# Side-chain changes in a minibinder against a ferritin/DPS domain protein

The surface covered by the binder was a stretch of neighbouring helices, bordered by a loop, on a ferritin/DPS domain-containing protein from Alphaproteobacteria. It mixed nonpolar patches with polar side chains and exposed backbone. The starting design, a minibinder of 74 residues, laid its first helix across this surface, with further contacts from its N-terminal loop and its other two helices.

Target sequence: MAIEALDIKKPDFTTRNGISEDDRRKIADALGIVLADTYMLFIKTQGVHWNVTGPTFMGVHKLTEEQYENMYEAIDELAERIRALGHKAPASYTKYGELSSINDKDEERSVGQMLTMLIADHETAVLNMRAATEWCEEKSDYVTADMLTERMSWHEQAVWMLKSLASEK

Starting binder sequence: GAKMTEETFLAKFAAVRLLYKLSNIEAELDALLDGTDSAPDREEIRAAKERVRELKNEIERKYFGMTFEDVYNQ

Here is the predicted structure of the unmutated complex.
Amino acid sequence: MAIEALDIKKPDFTTRNGISEDDRRKIADALGIVLADTYMLFIKTQGVHWNVTGPTFMGVHKLTEEQYENMYEAIDELAERIRALGHKAPASYTKYGELSSINDKDEERSVGQMLTMLIADHETAVLNMRAATEWCEEKSDYVTADMLTERMSWHEQAVWMLKSLASEK
Amino acid sequence: GAKMTEETFLAKFAAVRLLYKLSNIEAELDALLDGTDSAPDREEIRAAKERVRELKNEIERKYFGMTFEDVYNQ
């Protein structure tokens, strides 16, 4: 049958967006790292939200809720951009652990250690986003670069807020 | 600035991963310091921590053009 000769078992995910397939793959791989970092930071931020105690409870509890909700929405946006570039998004805890620079080590932590951990993880994610943005701009993927610039801005603001809570006075 | 090659791009991600691991080593050295009473031993641990910080600065400068410490001091 001529229809089966069209090989519909291998859908064509390519797109005509002015970016080569080789460049789209590399951008998608970089976004996979950013997605994994965001997922790791998401669960660690939820962990702080659940487990924080002490005099700063309300501030930390409320701020981390707002932060993990933002990251939850960002995860979908990042994954869907990978799809729009014609590639599958990584979709397993194992792959996130392999791709991310951020670990998910579950340890007993004071509030100060919790905040320090989150700050360092946000800063790590921003470094990966900066590298990915530079690559996207080099390859004229301005849509992805704009998305990553917005994410970097948000993460940097999140660091400021967390540092403000971590202040002793 | 300099045009980013594929090799430079991949090296930056590897550098971020290494910097994260070095920060974890610093945290472990702090924990060891907290459990150490001997003044000479504490000083050796501080010296080890300083060497880790110096390595982080070298990596930051090489792959990001300036240490994060340098940024704070400008």

All structures and outcomes here are model predictions, and experiments might show something different. Each candidate was made from, and compared with, the incumbent, meaning the best design up to that point. Target residues are identified as such, and all others belong to the binder.

Candidate 1. The change Y20->Q replaced a first-helix tyrosine that lay against target S101, I102, N103 and T124 and hydrogen-bonded to target N103 and D121. In silico, it left affinity about the same, and the starting design remained the incumbent. The glutamine touched target S101 and hydrogen-bonded to target T124, while binder N24 gained a bond to target N103. These new bonds may have offset what was lost with the ring.

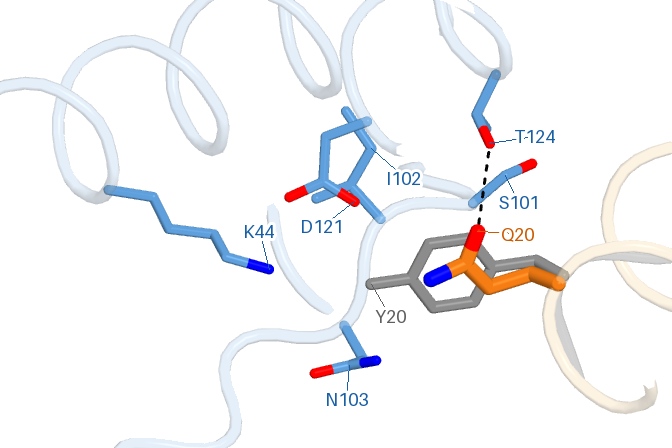
Y20->Q near target S101, N103, D121 and T124, with the old side chain in gray, the new one in orange and target residues in blue. Only one of the repeated predictions is pictured each time, with dashes for its possible hydrogen bonds; the text follows the consensus of the predictions, so the two can differ.

Candidate 2. Y20->N put a shorter amide in place of the same tyrosine, which spanned the target's loop and its D121 and T124. Relative to the incumbent, the predicted interaction was stronger, and the change was carried forward. The asparagine rested on target S101 and T124 and hydrogen-bonded to both D121 and T124. Being one methylene shorter than glutamine probably placed its amide where it could serve both partners.

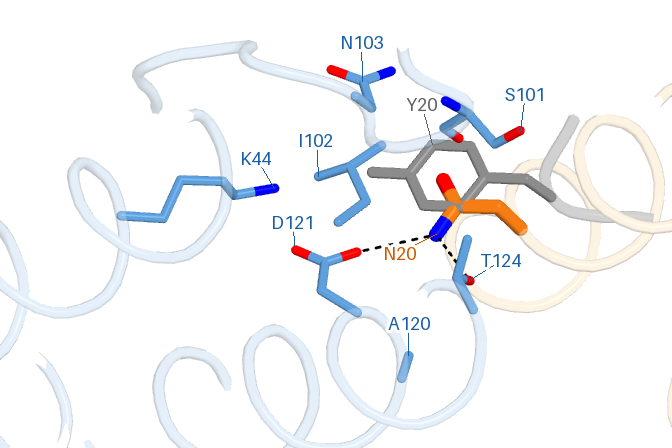
Y20->N among target S101, N103, D121 and T124.

Candidate 3. R17->K exchanged a first-helix arginine that touched target S101 and hydrogen-bonded to the backbone of target E98, L99 and S100. With lysine, the modelled complex seemed about as tightly bound, so the incumbent stayed. Lysine kept all these contacts except the bond to target L99. Backbone carbonyls readily accept hydrogen bonds from cationic groups, and either long side chain apparently sufficed.

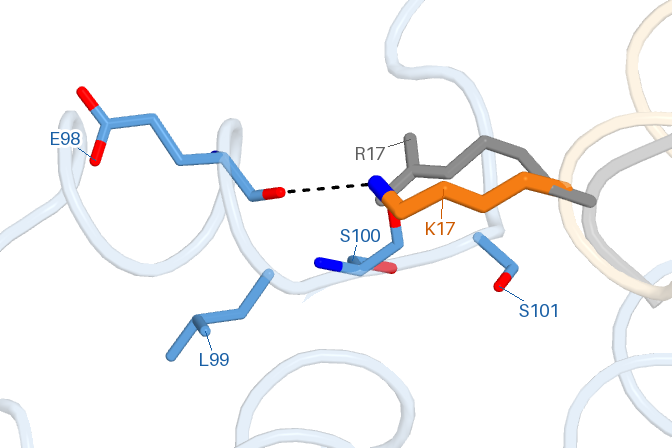
R17->K beside target E98, L99, S100 and S101.

Candidate 4. F13->I substituted a smaller, branched side chain for a first-helix ring that contacted target A30, I33 and N128. In this variant, predicted recognition of the target was greatly improved, and it became the incumbent. Isoleucine retained target I33 and N128, while binder N20 gained a hydrogen bond to the backbone of target N103 and binder N24 settled against that residue. Less bulk may have let the helix seat better farther along.

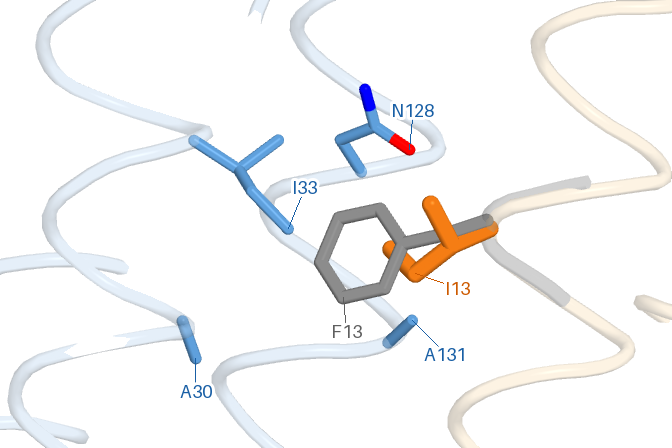
F13->I with target A30, I33, N128 and A131.

Candidate 5. R17->Y placed an aromatic ring where arginine had bonded to the backbone of target E98, L99 and S100. Computed affinity fell, and arginine was retained. Tyrosine touched target S101 but made none of the backbone bonds. Its hydroxyl can donate a hydrogen bond, but the rigid ring presumably could not aim it at those carbonyls.

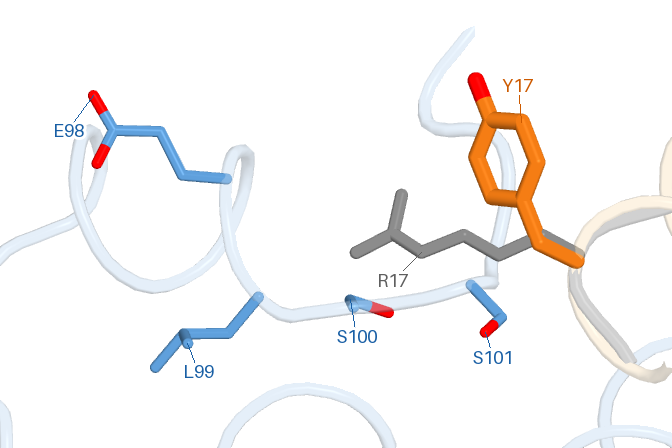
R17->Y alongside the target segment from E98 to S101.

Candidate 6. A27->L enlarged a first-helix alanine that had no lasting contact with the target. The modelled interaction became much stronger than the incumbent's, and leucine was carried forward. It reached target Q113, T116 and M117, while in the third helix F68 gained contact with target L127 and Y72 hydrogen-bonded to target E123. Leucine likely buried surface that alanine was too short to cover, perhaps steadying the rest of the binder as well.

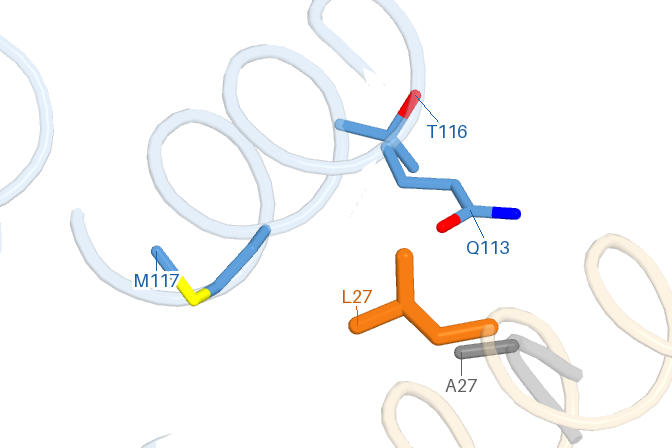
A27->L facing target Q113, T116 and M117.

Candidate 7. R17->V put a short, nonpolar residue in place of the arginine that reached the target backbone from E98 to S100. The predicted complex seemed more loosely bound, and the change was dropped. Valine kept only the contact with target S101. Its side chain cannot donate hydrogen bonds, which probably accounted for the loss.

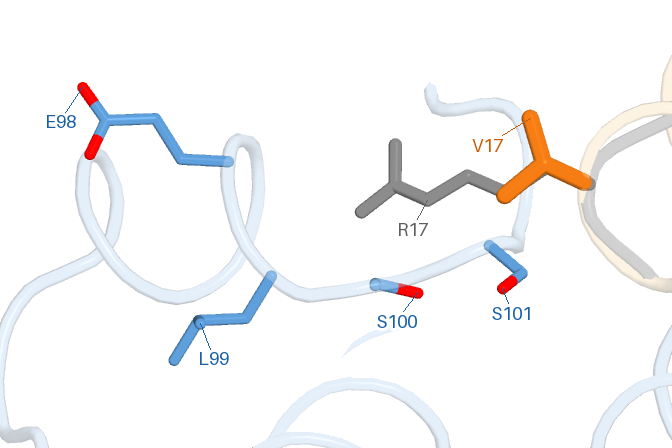
R17->V next to target E98, L99, S100 and S101.

Candidate 8. F64->L altered a second-helix phenylalanine that rested on target L127 and R130. Recognition of the target was predicted to be poorer than in the incumbent, which stayed. Leucine touched only target L127, binder F68 lost target E123 and L127, and binder Y72 lost its hydrogen bond to target E123. The broad ring may have both covered the target and propped up the third helix.

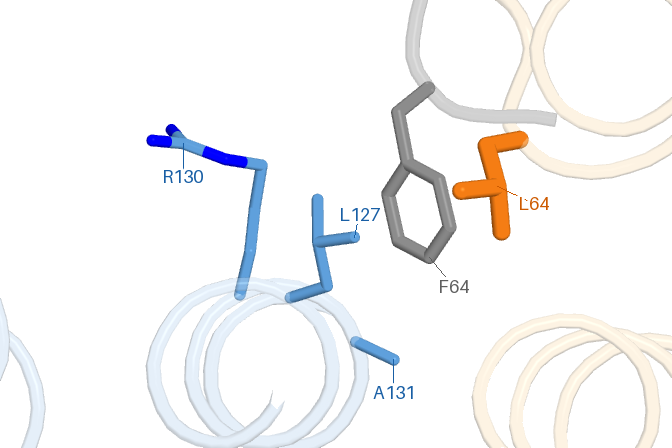
F64->L with target L127, R130 and A131.

Candidate 9. L27->P introduced proline into the first helix, where leucine lay against target Q113, T116 and M117. In silico, affinity dropped sharply, and leucine was kept. Proline made no stable contact with the target, and the hydrogen bonds from binder D34 to target Q113 and from binder Y72 to target E123 disappeared. Lacking a backbone amide hydrogen, proline probably disturbed the helix in addition to giving up the packing.

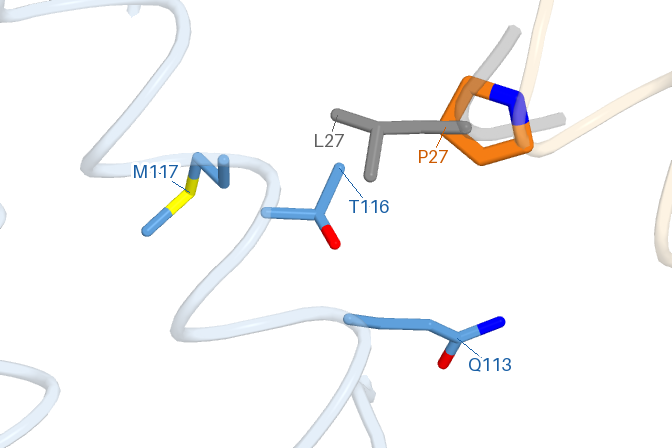
L27->P opposite target Q113, T116 and M117.

Candidate 10. N20->R replaced the asparagine that hydrogen-bonded to target D121, T124 and the backbone of N103. Relative to the incumbent, the computed interaction was far weaker, and the change was discarded. Arginine formed a salt bridge with target D121 but lost the bonds to target T124 and N103 and came close to the positively charged target K44. Binder N24 and L27 also lost contacts. Repulsion and extra length likely outweighed the salt bridge.

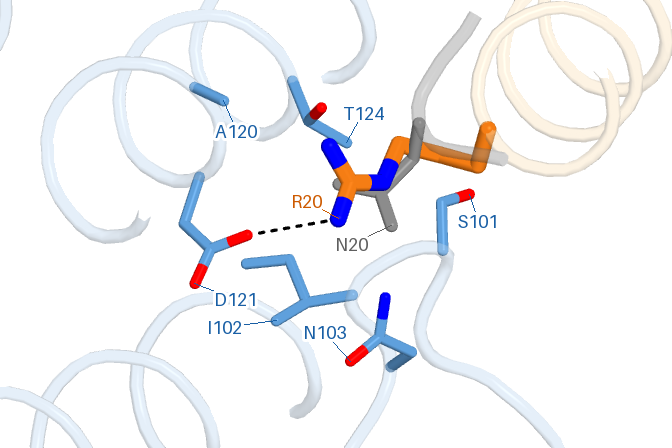
N20->R among target S101, N103, D121 and T124.

Candidate 11. M4->H changed a methionine in the N-terminal loop that lay across target E134, W135 and E138. With histidine, the modelled complex seemed more loosely bound, so methionine stayed. Histidine kept target W135 and E138 but not E134. Binder F9 gained target A132, whereas binder K3 and Y72 lost contacts. A flexible, nonpolar chain may have followed this surface better than a polar ring could.

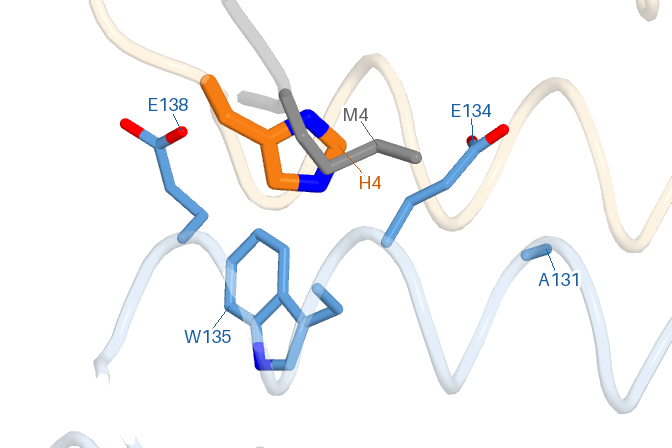
M4->H near target E134, W135 and E138.

Candidate 12. V16->R put a long, charged residue at a first-helix position nestled against target T124, L127 and N128. Predicted recognition was far poorer than in the incumbent, and valine remained. The variant could not be placed reliably on the target, so its contacts were unknown. One plausible reading is that a site suited to valine had no room for arginine and would have buried its charge.

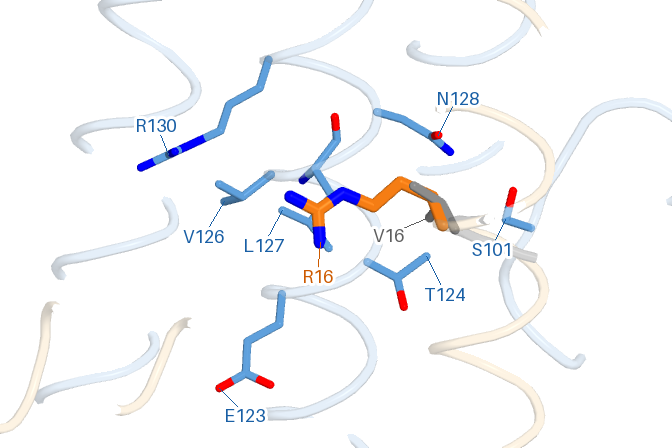
V16->R, with the variant laid onto the incumbent's pose, near target T124, L127 and N128.

Candidate 13. R17->S left a small hydroxyl group where arginine had bonded to the target backbone at E98, L99 and S100. The calculation pointed to lower affinity, and the incumbent stood. Serine hydrogen-bonded to target S101 but made none of the former backbone bonds, and binder F68 and Y72 lost contacts. Taken with lysine, tyrosine and valine, this suggested that the position needed a long, flexible donor, perhaps helped by positive charge.

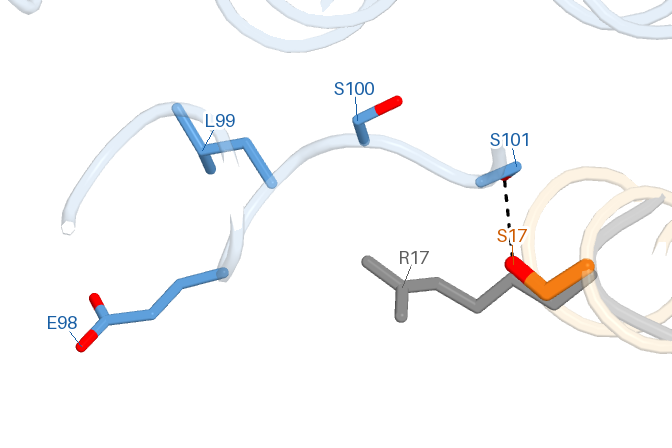
R17->S beside target E98, L99, S100 and S101.

Candidate 14. F9->E exchanged a first-helix ring, set against target A30, A131 and W135, for an acidic side chain. The interaction was predicted to be much weaker than the incumbent's, and phenylalanine was retained. Glutamate only grazed target A131, and binder E6 lost its contact with target W135. A carboxylate is costly to strip of water, and this nonpolar patch presumably offered little in return.

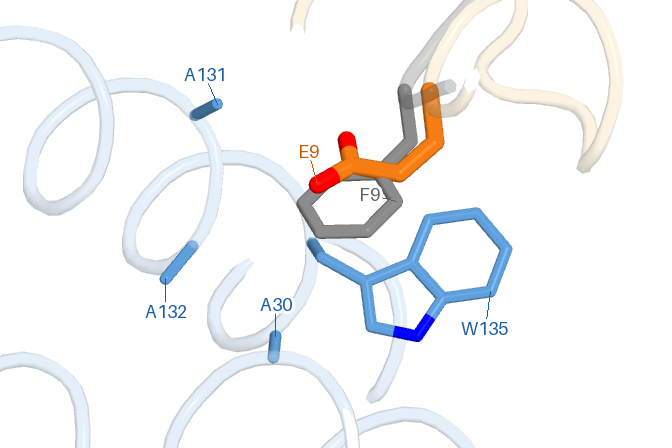
F9->E with target A30, A131, A132 and W135.

Candidate 15. F64->M substituted a flexible, nonpolar chain for the second-helix ring on target L127 and R130. The computed complex seemed less tightly bound, and the change was not kept. Like leucine, methionine reached only target L127, and binder F68 again lost target E123 and L127. The two variants implied that the ring's size and shape mattered beyond its nonpolar character.

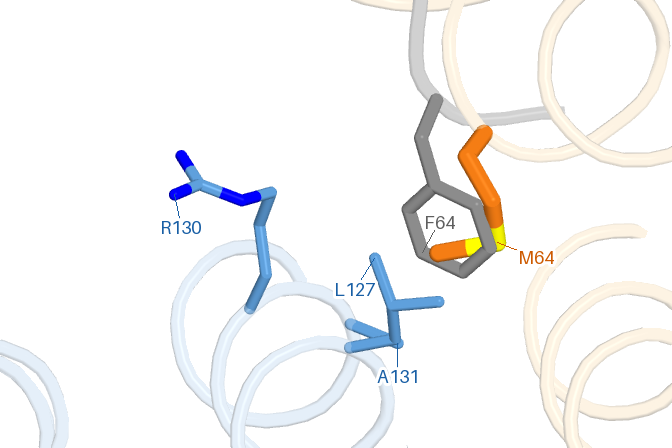
F64->M against target L127, R130 and A131.

Candidate 16. A31->K lengthened a first-helix alanine that only brushed target Q113. In this variant, predicted recognition was about equal to that of the incumbent, which therefore stayed. Lysine lay against target Q113 and formed a salt bridge with target E107. At the edge of an interface, such a pair may repay little more than the cost of shedding water and ordering a flexible side chain.

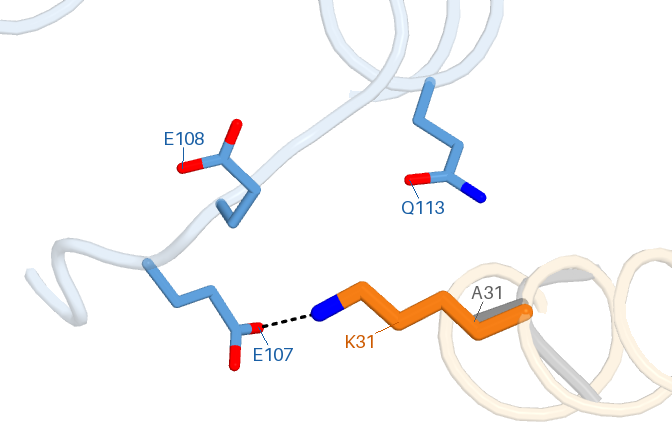
A31->K near target E107, E108 and Q113.

Candidate 17. I13->F restored the starting residue at a position where isoleucine now touched only target I33. In silico, affinity fell steeply, and isoleucine was kept. Phenylalanine also touched target I33, so the contacts did not explain the difference. The result agreed with candidate 4, however, and might reflect a poorer fit for the larger ring.

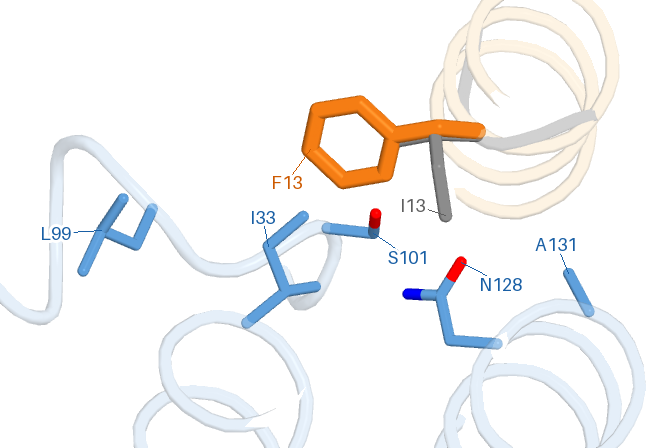
I13->F among target I33, L99, N128 and A131.

Candidate 18. D34->S shortened a first-helix aspartate that hydrogen-bonded to target Q113. The modelled interaction was neither clearly stronger nor clearly weaker, and the incumbent was unchanged. Serine made only glancing contact with target Q113. The lost bond had probably contributed little, since water can satisfy polar groups at the rim of an interface.

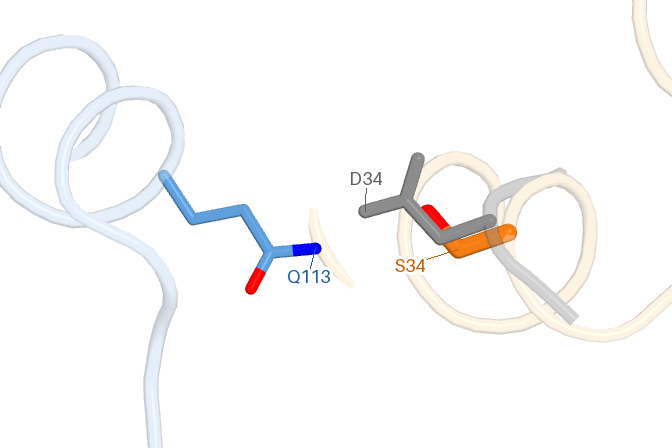
D34->S beside target Q113.

The best design overall was candidate 6, which carried Y20->N, F13->I and A27->L. It was predicted to bind far better than the starting design, and its interface was modelled with confidence.

Final binder sequence: GAKMTEETFLAKIAAVRLLNKLSNIELELDALLDGTDSAPDREEIRAAKERVRELKNEIERKYFGMTFEDVYNQ

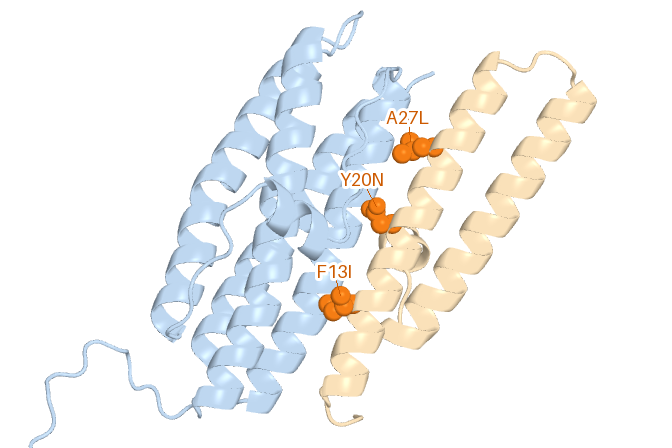
The whole final complex, with the target in pale blue, the binder in pale orange and the side chains that differ from the start as orange spheres.

Against this target, the predictions favored a first helix with nonpolar side chains sized to their sites: phenylalanine at 9 against target A30, A131 and W135, isoleucine at 13 on target I33, compact valine at 16 by target L127, and leucine at 27 reaching target Q113, T116 and M117. Near the target's loop they favored well-placed hydrogen bonds, from asparagine at 20 to target N103, D121 and T124, and from arginine or lysine at 17 to the target backbone. Methionine at 4 and phenylalanine at 64 flanked this core, the latter apparently supporting binder F68 and Y72.

The predictions disfavored glutamate at 9, arginine at 16 or 20, phenylalanine at 13, proline at 27, histidine at 4, loss of the ring at 64, and side chains at 17 that could not bond to the target backbone. Adding a salt bridge at 31 or removing a hydrogen bond at 34 made little computed difference, so fit along the main contact face appeared to matter more than polar contacts at its edge.